# A nanobody on the helices of an HPt domain

The starting design is a nanobody that lies across a mostly helical surface of its target, an HPt domain-containing protein from Flavobacteriia. It makes contact through its framework and all three variable loops, CDR1, CDR2 and CDR3.

Target sequence: MEQPNLSLIKEIAGNDEDFQNSIFSILKKEFPIERDLYMENFGAQDLEKAADDVHKLKHKISLLGLPKGFEIATKYEKELRASNTELHDNFVEILNKIHVYLNN

Starting nanobody: QLQLQESGPGLVKPSETLSLTCTVSGGSVSSDDYDWGWIRQPPGKGLEWIGHIDDYGYTTYEPSLENRVTISVDTSKNQFSLKLSSVTAADTAVYYCARIDFFGMRFHRGQGTLVTVSS

Predicted complex (target, then binder):
Amino acid sequence: MEQPNLSLIKEIAGNDEDFQNSIFSILKKEFPIERDLYMENFGAQDLEKAADDVHKLKHKISLLGLPKGFEIATKYEKELRASNTELHDNFVEILNKIHVYLNN
Amino acid sequence: QLQLQESGPGLVKPSETLSLTCTVSGGSVSSDDYDWGWIRQPPGKGLEWIGHIDDYGYTTYEPSLENRVTISVDTSKNQFSLKLSSVTAADTAVYYCARIDFFGMRFHRGQGTLVTVSS
Repeated sequence: MEQPNLSLIKEIAGNDEDFQNSIFSILKKEFPIERDLYMENFGAQDLEKAADDVHKLKHKISLLGLPKGFEIATKYEKELRASNTELHDNFVEILNKIHVYLNN
Repeated sequence: QLQLQESGPGLVKPSETLSLTCTVSGGSVSSDDYDWGWIRQPPGKGLEWIGHIDDYGYTTYEPSLENRVTISVDTSKNQFSLKLSSVTAADTAVYYCARIDFFGMRFHRGQGTLVTVSS
């Protein structure tokens, strides 16, 4: 089972710790906002808006080193636009891993 | 094979807008596997992330620059661009356009272009 990590961030930033920290800081600010918006839109059954939220979140999922999570989110975005919510629990599990990682 | 080519003026006057274009070949700016970004390196300093844009047009900018920066995509030309307004000498840097490959977990950047802010 893959776990959140900094491999892609380090690919982008190399050995520049300030650059790594700036990318990570943006993720820490934006991820909780985007997760909460997803949960709000999904709970309201606004599946088109929920799919837009998944689109933003899937890139953060990949930035945190979760290529399988990116693949699940890509599939889930398409399914949401077709009113299929089967991957919701899987998607939330990925979001929970990231939440734990970003808060220690 | 992916190629990223920066283009634009190498000299910009203070208070004006720095404008650069990245022409993409060997890939599409419309793919949801990628973000398209700009980074810079001021002389004698480290790399500085400016921002990036996804295939829906959503942008994420470095907070210290966000009031002066615009990144946009022209899908018809397979290009994306950077505008940085109200420049000062501190904006002198080598500017690189880049692709973040979320599927392949790779980062690709162009050769870079020097932009000097000077009167």

Residues are numbered sequentially along each chain, not by an antibody scheme. The binder's CDR1 and CDR2 gather around target H55, K56, K58 and H59. Its CDR3 spreads nonpolar side chains from target L8 and I12 across to F70, while framework residues I39, L47 and W49 rest against target F19.

None of these nanobodies has been made or assayed, so every structure and every effect on binding is a prediction. Each variant carries one swap, chosen by a script, and is compared with the running best, which at first is the starting design.

## CDR3 against the helices

Binder F102 nestles against target H59, S62, L63 and F70, with a backbone hydrogen bond to S62. What happens when F102S trades its ring for a small hydroxyl group?

The variant ranks lower. Serine keeps the backbone bond and the F70 contact and adds a hydrogen bond to H59, but it no longer reaches L63. Binder D32 also loses its salt bridge to target K58 and its backbone bond to H59. A small polar group is probably a poor substitute for nonpolar surface here.

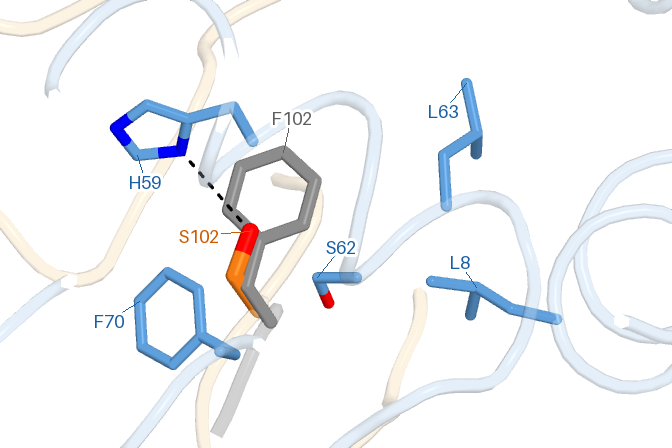
F102S among target H59, S62, L63 and F70, with the old side chain in gray, the new one in orange and target residues in blue. Only one of the repeated predictions is pictured each time, with dashes for its possible hydrogen bonds; the text goes by what most predictions agree on, which may be fewer bonds.

Glutamine is longer than serine and ends in an amide. How does F102Q fare in the ring's place among target H59, S62, L63 and F70?

It too underperforms in silico, so F102 stays. Glutamine lies against H59, S62 and F70, keeps the backbone bond and adds a hydrogen bond to S62. Some contacts appear elsewhere, but binder D32 again loses its links and binder Y56 gives up its bond to target R81. The two swaps suggest that a new hydrogen bond does not repay the cost of drawing a polar group out of water into this site.

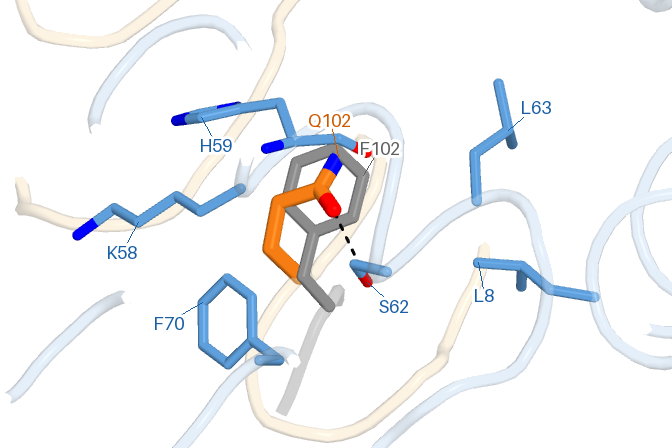
F102Q with target K58, H59, S62, L63 and F70.

Further along the loop, binder F107 leans on target E11 and I12. What does F107R do by putting a positive charge beside that glutamate?

The modelled interface deteriorates sharply, and the nanobody can no longer be placed on the target with confidence. There are thus no new contacts to interpret. The ring plausibly covers I12 and the nonpolar stem of E11 in a way that arginine cannot.

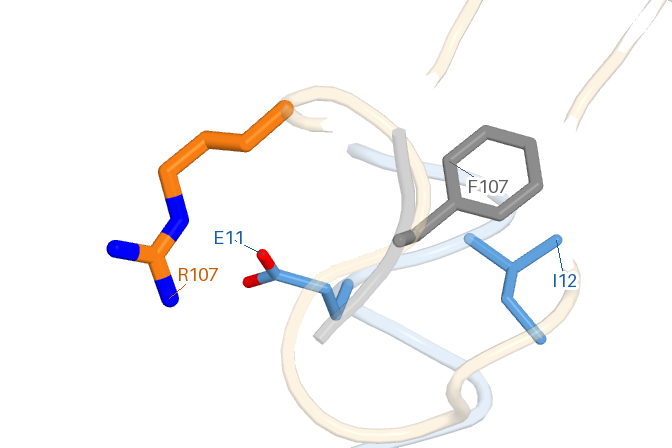
F107R beside target E11 and I12, with the variant laid onto the earlier design's pose.

## The aspartates of CDR1 and CDR2

Binder D33 only grazes target F70. Does it matter when D33N removes the charge and keeps the shape?

The ranking hardly moves, and the swap is not carried forward. Asparagine brushes F70 just as lightly, which suggests that the charge contributes little in this design.

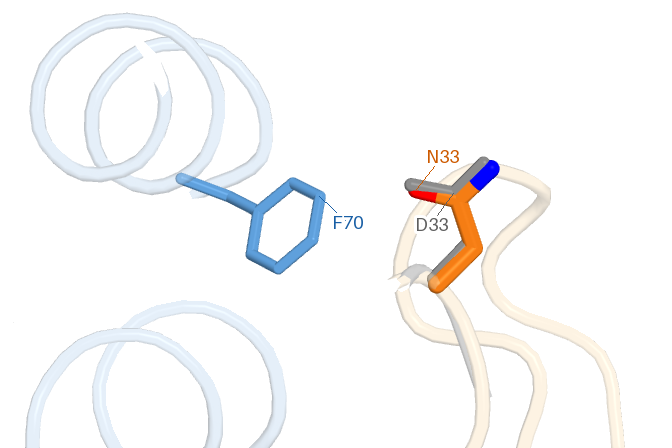
D33N next to target F70.

In CDR2, binder D54 makes a hydrogen bond to target H55. What follows from D54P, which installs a rigid proline?

This variant ranks lower. Proline finds no lasting contact, the neighbouring binder D55 loses its own bond to H55, and binder D32 lets go of target K58 and H59. Proline cannot replace the side-chain hydrogen bond, and its constrained backbone may also shift the loop.

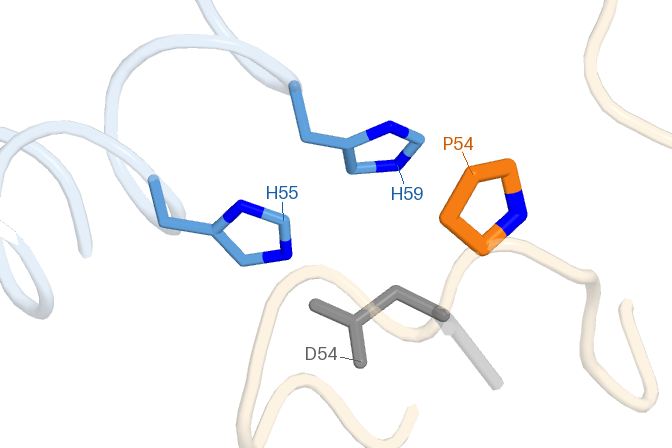
D54P near target H55 and H59.

Leucine is nonpolar and leaves the backbone freer. How does D54L compare with the aspartate and its bond to target H55?

It underperforms in silico by a wide margin, and D54 remains. The leucine and binder D35 both settle against target H59, while the salt bridge from binder D32 to target K58 disappears. Both swaps at position 54 point to a preference for a small polar residue, though the contacts do not explain why leucine costs so much.

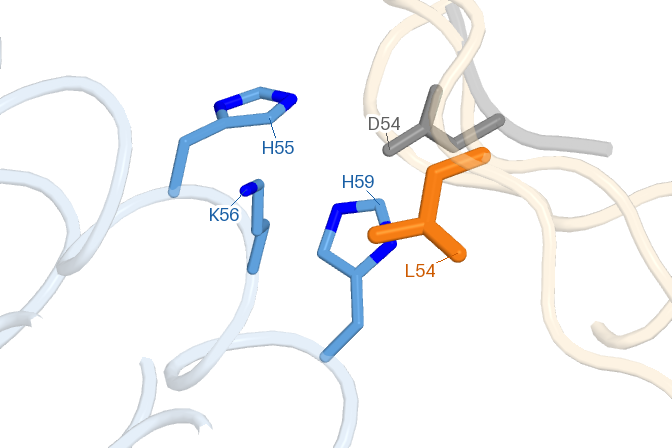
D54L with target H55, K56 and H59.

## CDR3 beside the target's N-terminal helix

Binder R106 makes only glancing contact with target L8 and E11. What is the effect of R106I, which puts a branched hydrocarbon there?

The variant ranks far lower and yields no reliable bound arrangement. Such faint contacts do not account for so large an effect. Arginine may support the loop's shape or offer a favourable charge near E11.

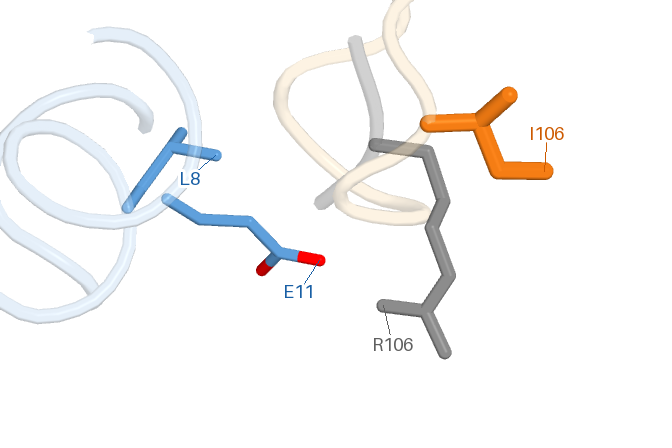
R106I near target L8 and E11.

Next door, binder M105 fits against target L8 and G65. How does M105I behave, exchanging one nonpolar side chain for another of similar size?

Here the modelled interface deteriorates severely, leaving no trustworthy placement. Methionine is slender and flexible, whereas isoleucine branches right beside the backbone. The likely lesson is that this spot is selective about shape even among nonpolar residues.

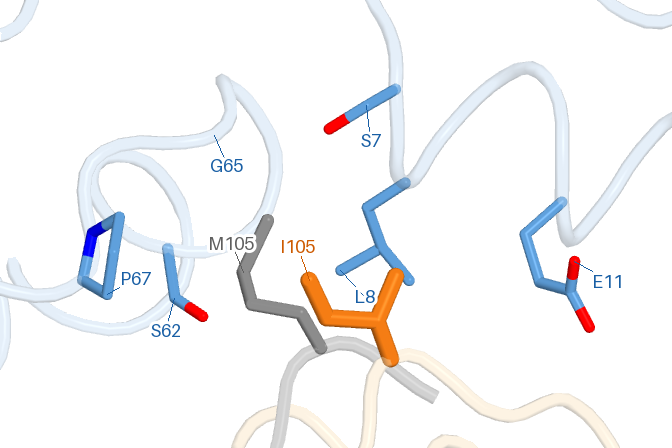
M105I among target L8, S62, G65 and P67.

Lysine carries its charge at the end of a flexible hydrocarbon chain. What does F107K make of the ring's position against target E11 and I12?

Like arginine, it ranks far below the running best, with no convincing complex to inspect. The two results suggest that the ring's nonpolar bulk is worth more than a possible salt bridge to E11. The starting design is still the running best.

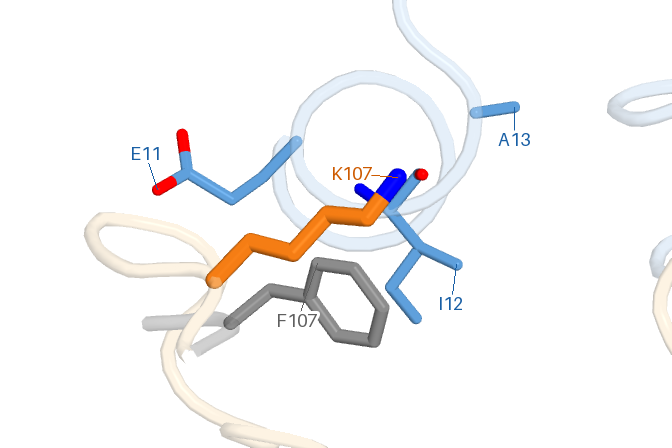
F107K beside target E11, I12 and A13, with the variant laid onto the earlier design's pose.

## Around target H55 and H59

Binder Y58 lays its ring against target H55 and K56. Where does Y58R land, with a long, positively charged side chain in that position?

It underperforms in silico and is set aside. Arginine keeps the K56 contact, touches target D52 and hydrogen-bonds to that residue's backbone, but it leaves H55. The salt bridge from binder D32 to target K58 is also lost. Uncovering H55 and bringing a positive charge near K56 may outweigh the new bond.

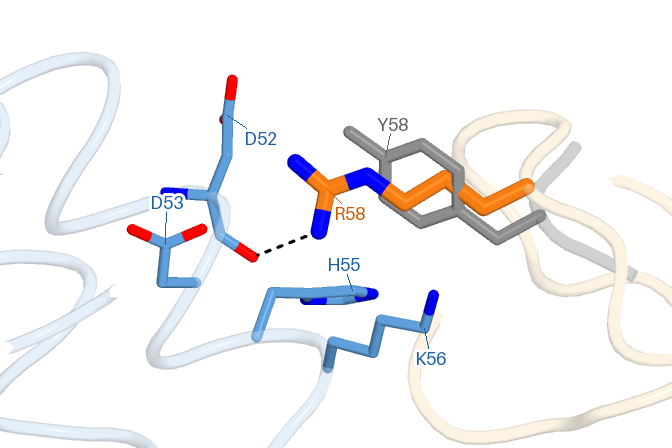
Y58R with target D52, H55 and K56.

Binder F102 still sits among target H59, S62, L63 and F70. What comes of F102L, which is smaller and nonpolar but has no ring?

The modelled interface improves, and this variant becomes the running best. Leucine retains H59, S62, F70 and the backbone bond, while binder D35 now presses against target H59 and binder W49 against target I12.

The L63 contact and binder D32's links vanish, just as they do with serine and glutamine, so those losses alone cannot explain the earlier results. The reading that fits all three swaps is that position 102 favours a nonpolar side chain, which need not be aromatic.

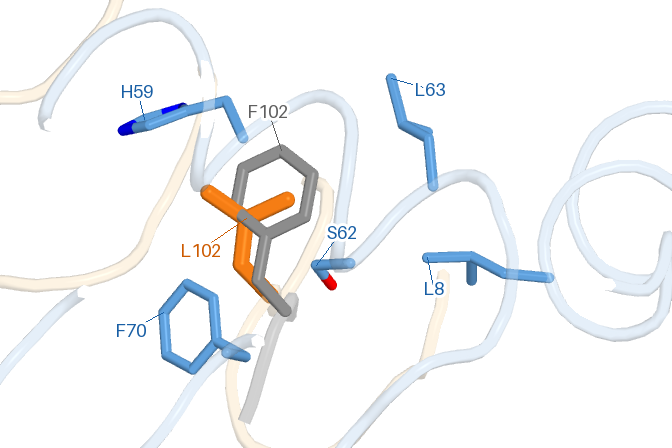
F102L among target H59, S62, L63 and F70.

With L102 in place, binder D35 both touches target H59 and hydrogen-bonds to it. What changes when D35S makes it shorter and neutral?

The variant ranks about level with the running best, so D35 is kept. Serine has no persistent contact with the target, but binder D54 picks up a hydrogen bond to H59, which may compensate. Binder W49 meanwhile exchanges its contact with target I12 for one with I26.

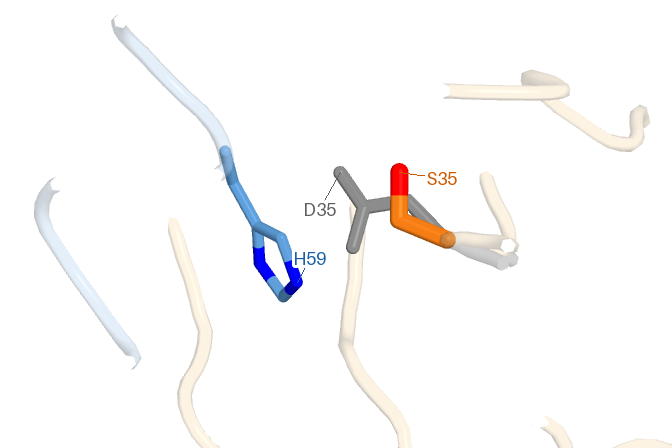
D35S next to target H59.

Binder D55 hydrogen-bonds to target H55. How does the design respond to D55L, similar in outline but nonpolar?

The modelled interface deteriorates, and the swap is dropped. Leucine makes no stable contact. Although binder D54 gains a bond to target H59, binder Y56 loses its bond to target E77 and binder R106 loses a salt bridge to target E11. As at position 54, a polar partner seems to suit the histidine better.

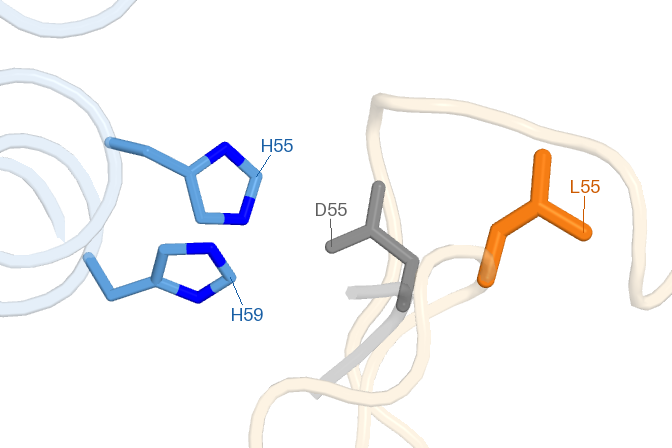
D55L near target H55 and H59.

## The end of CDR2, facing target I26 and E30

Binder T60 sits at the edge of contact with target I26 and E30. What difference does T60S make by removing a single methyl group?

It outperforms the running best in silico and is carried forward, giving F102L + T60S. Serine hydrogen-bonds to E30. Binder W49 gains contacts with target I23 and I26 and a backbone hydrogen bond to S22, although the salt bridge from binder R106 to target E11 is lost. Removing the methyl may let the hydroxyl turn toward E30 and the framework settle against this helix.

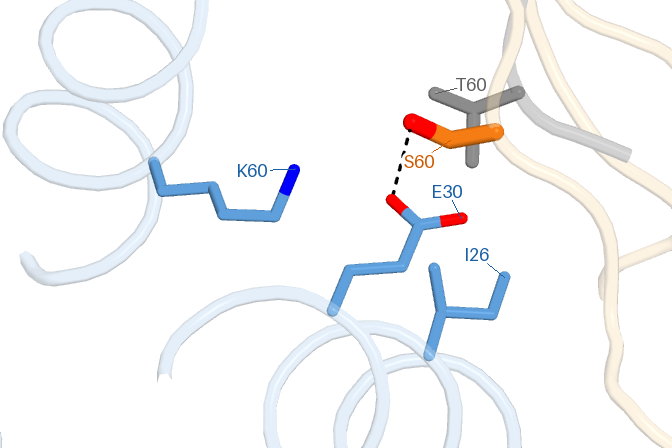
T60S with target I26, E30 and K60.

## The surface from target F70 to H59

Binder F103 rests against target F70. How does F103L, another exchange of ring for leucine, turn out?

The ranking is essentially unchanged, and F103 stays. Leucine holds on to F70 and also reaches target E71. Binder D32 and Y56 regain links to target K58 and R81, respectively, while binder W49 loses target S22 and I26 and binder D33 loses F70. These shifts may cancel out, and either side chain appears able to cover F70.

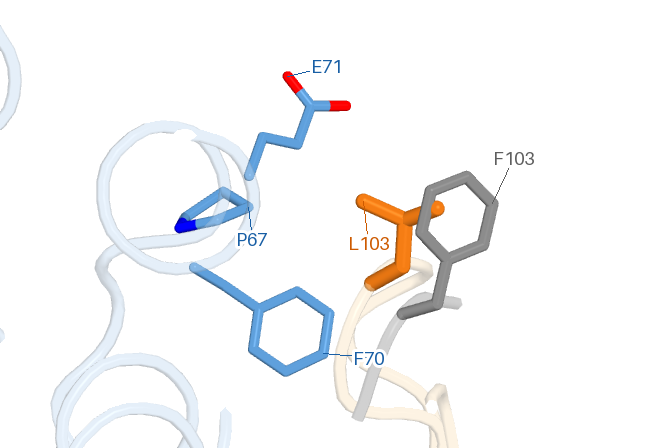
F103L beside target P67, F70 and E71.

Binder D35 still lies against target H59 and hydrogen-bonds to it. What happens when D35W puts a large indole ring there?

The variant ranks higher and becomes the running best. Tryptophan preserves both kinds of contact with H59 and extends to target L63. Binder D33 gains a hydrogen bond to H59, and binder F107 a backbone bond to target E11. Some contacts go, including binder D54's bond to target H55. Since serine is tolerated here, the aspartate's charge seems dispensable, and tryptophan probably helps by adding nonpolar surface while still offering a hydrogen bond.

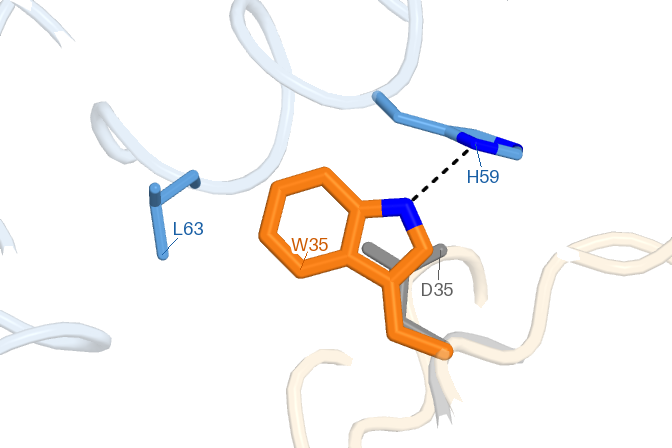
D35W with target H59 and L63.

## The interface as a whole

The overall best design is D35W + T60S + F102L. It ranks far higher than the starting nanobody, and its interface is predicted with confidence.

Final nanobody: QLQLQESGPGLVKPSETLSLTCTVSGGSVSSDDYWWGWIRQPPGKGLEWIGHIDDYGYTSYEPSLENRVTISVDTSKNQFSLKLSSVTAADTAVYYCARIDLFGMRFHRGQGTLVTVSS

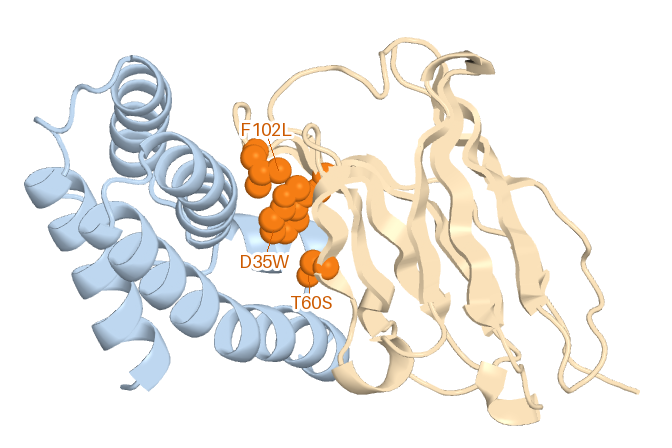
The whole final complex, with the target in pale blue, the binder in pale orange and the side chains of D35W + T60S + F102L as orange spheres.

The predictions favour a binder that covers this target with well-fitted nonpolar side chains. In CDR3, that means leucine at 102 against target H59 and S62, flexible methionine at 105 against L8 and G65, and phenylalanine at 107 over E11 and I12. Position 103 accepts either phenylalanine or leucine against target F70. In CDR1, tryptophan at 35 spans target H59 and L63. Framework residues I39, L47 and W49 cover target F19 in both the starting and final designs, though no swap tests them.

CDR2 calls for more polar chemistry. The predictions favour aspartates at 54 and 55 near the target's histidines, tyrosine at 58 against target H55 and K56, and serine at 60 facing target E30.

They argue against polar residues at binder position 102, positive charges at 58 or 107, leucine at 54 or 55, and proline at 54. Isoleucine is strongly disfavoured at both 105 and 106, where the arginine is worth keeping despite its light contact with the target.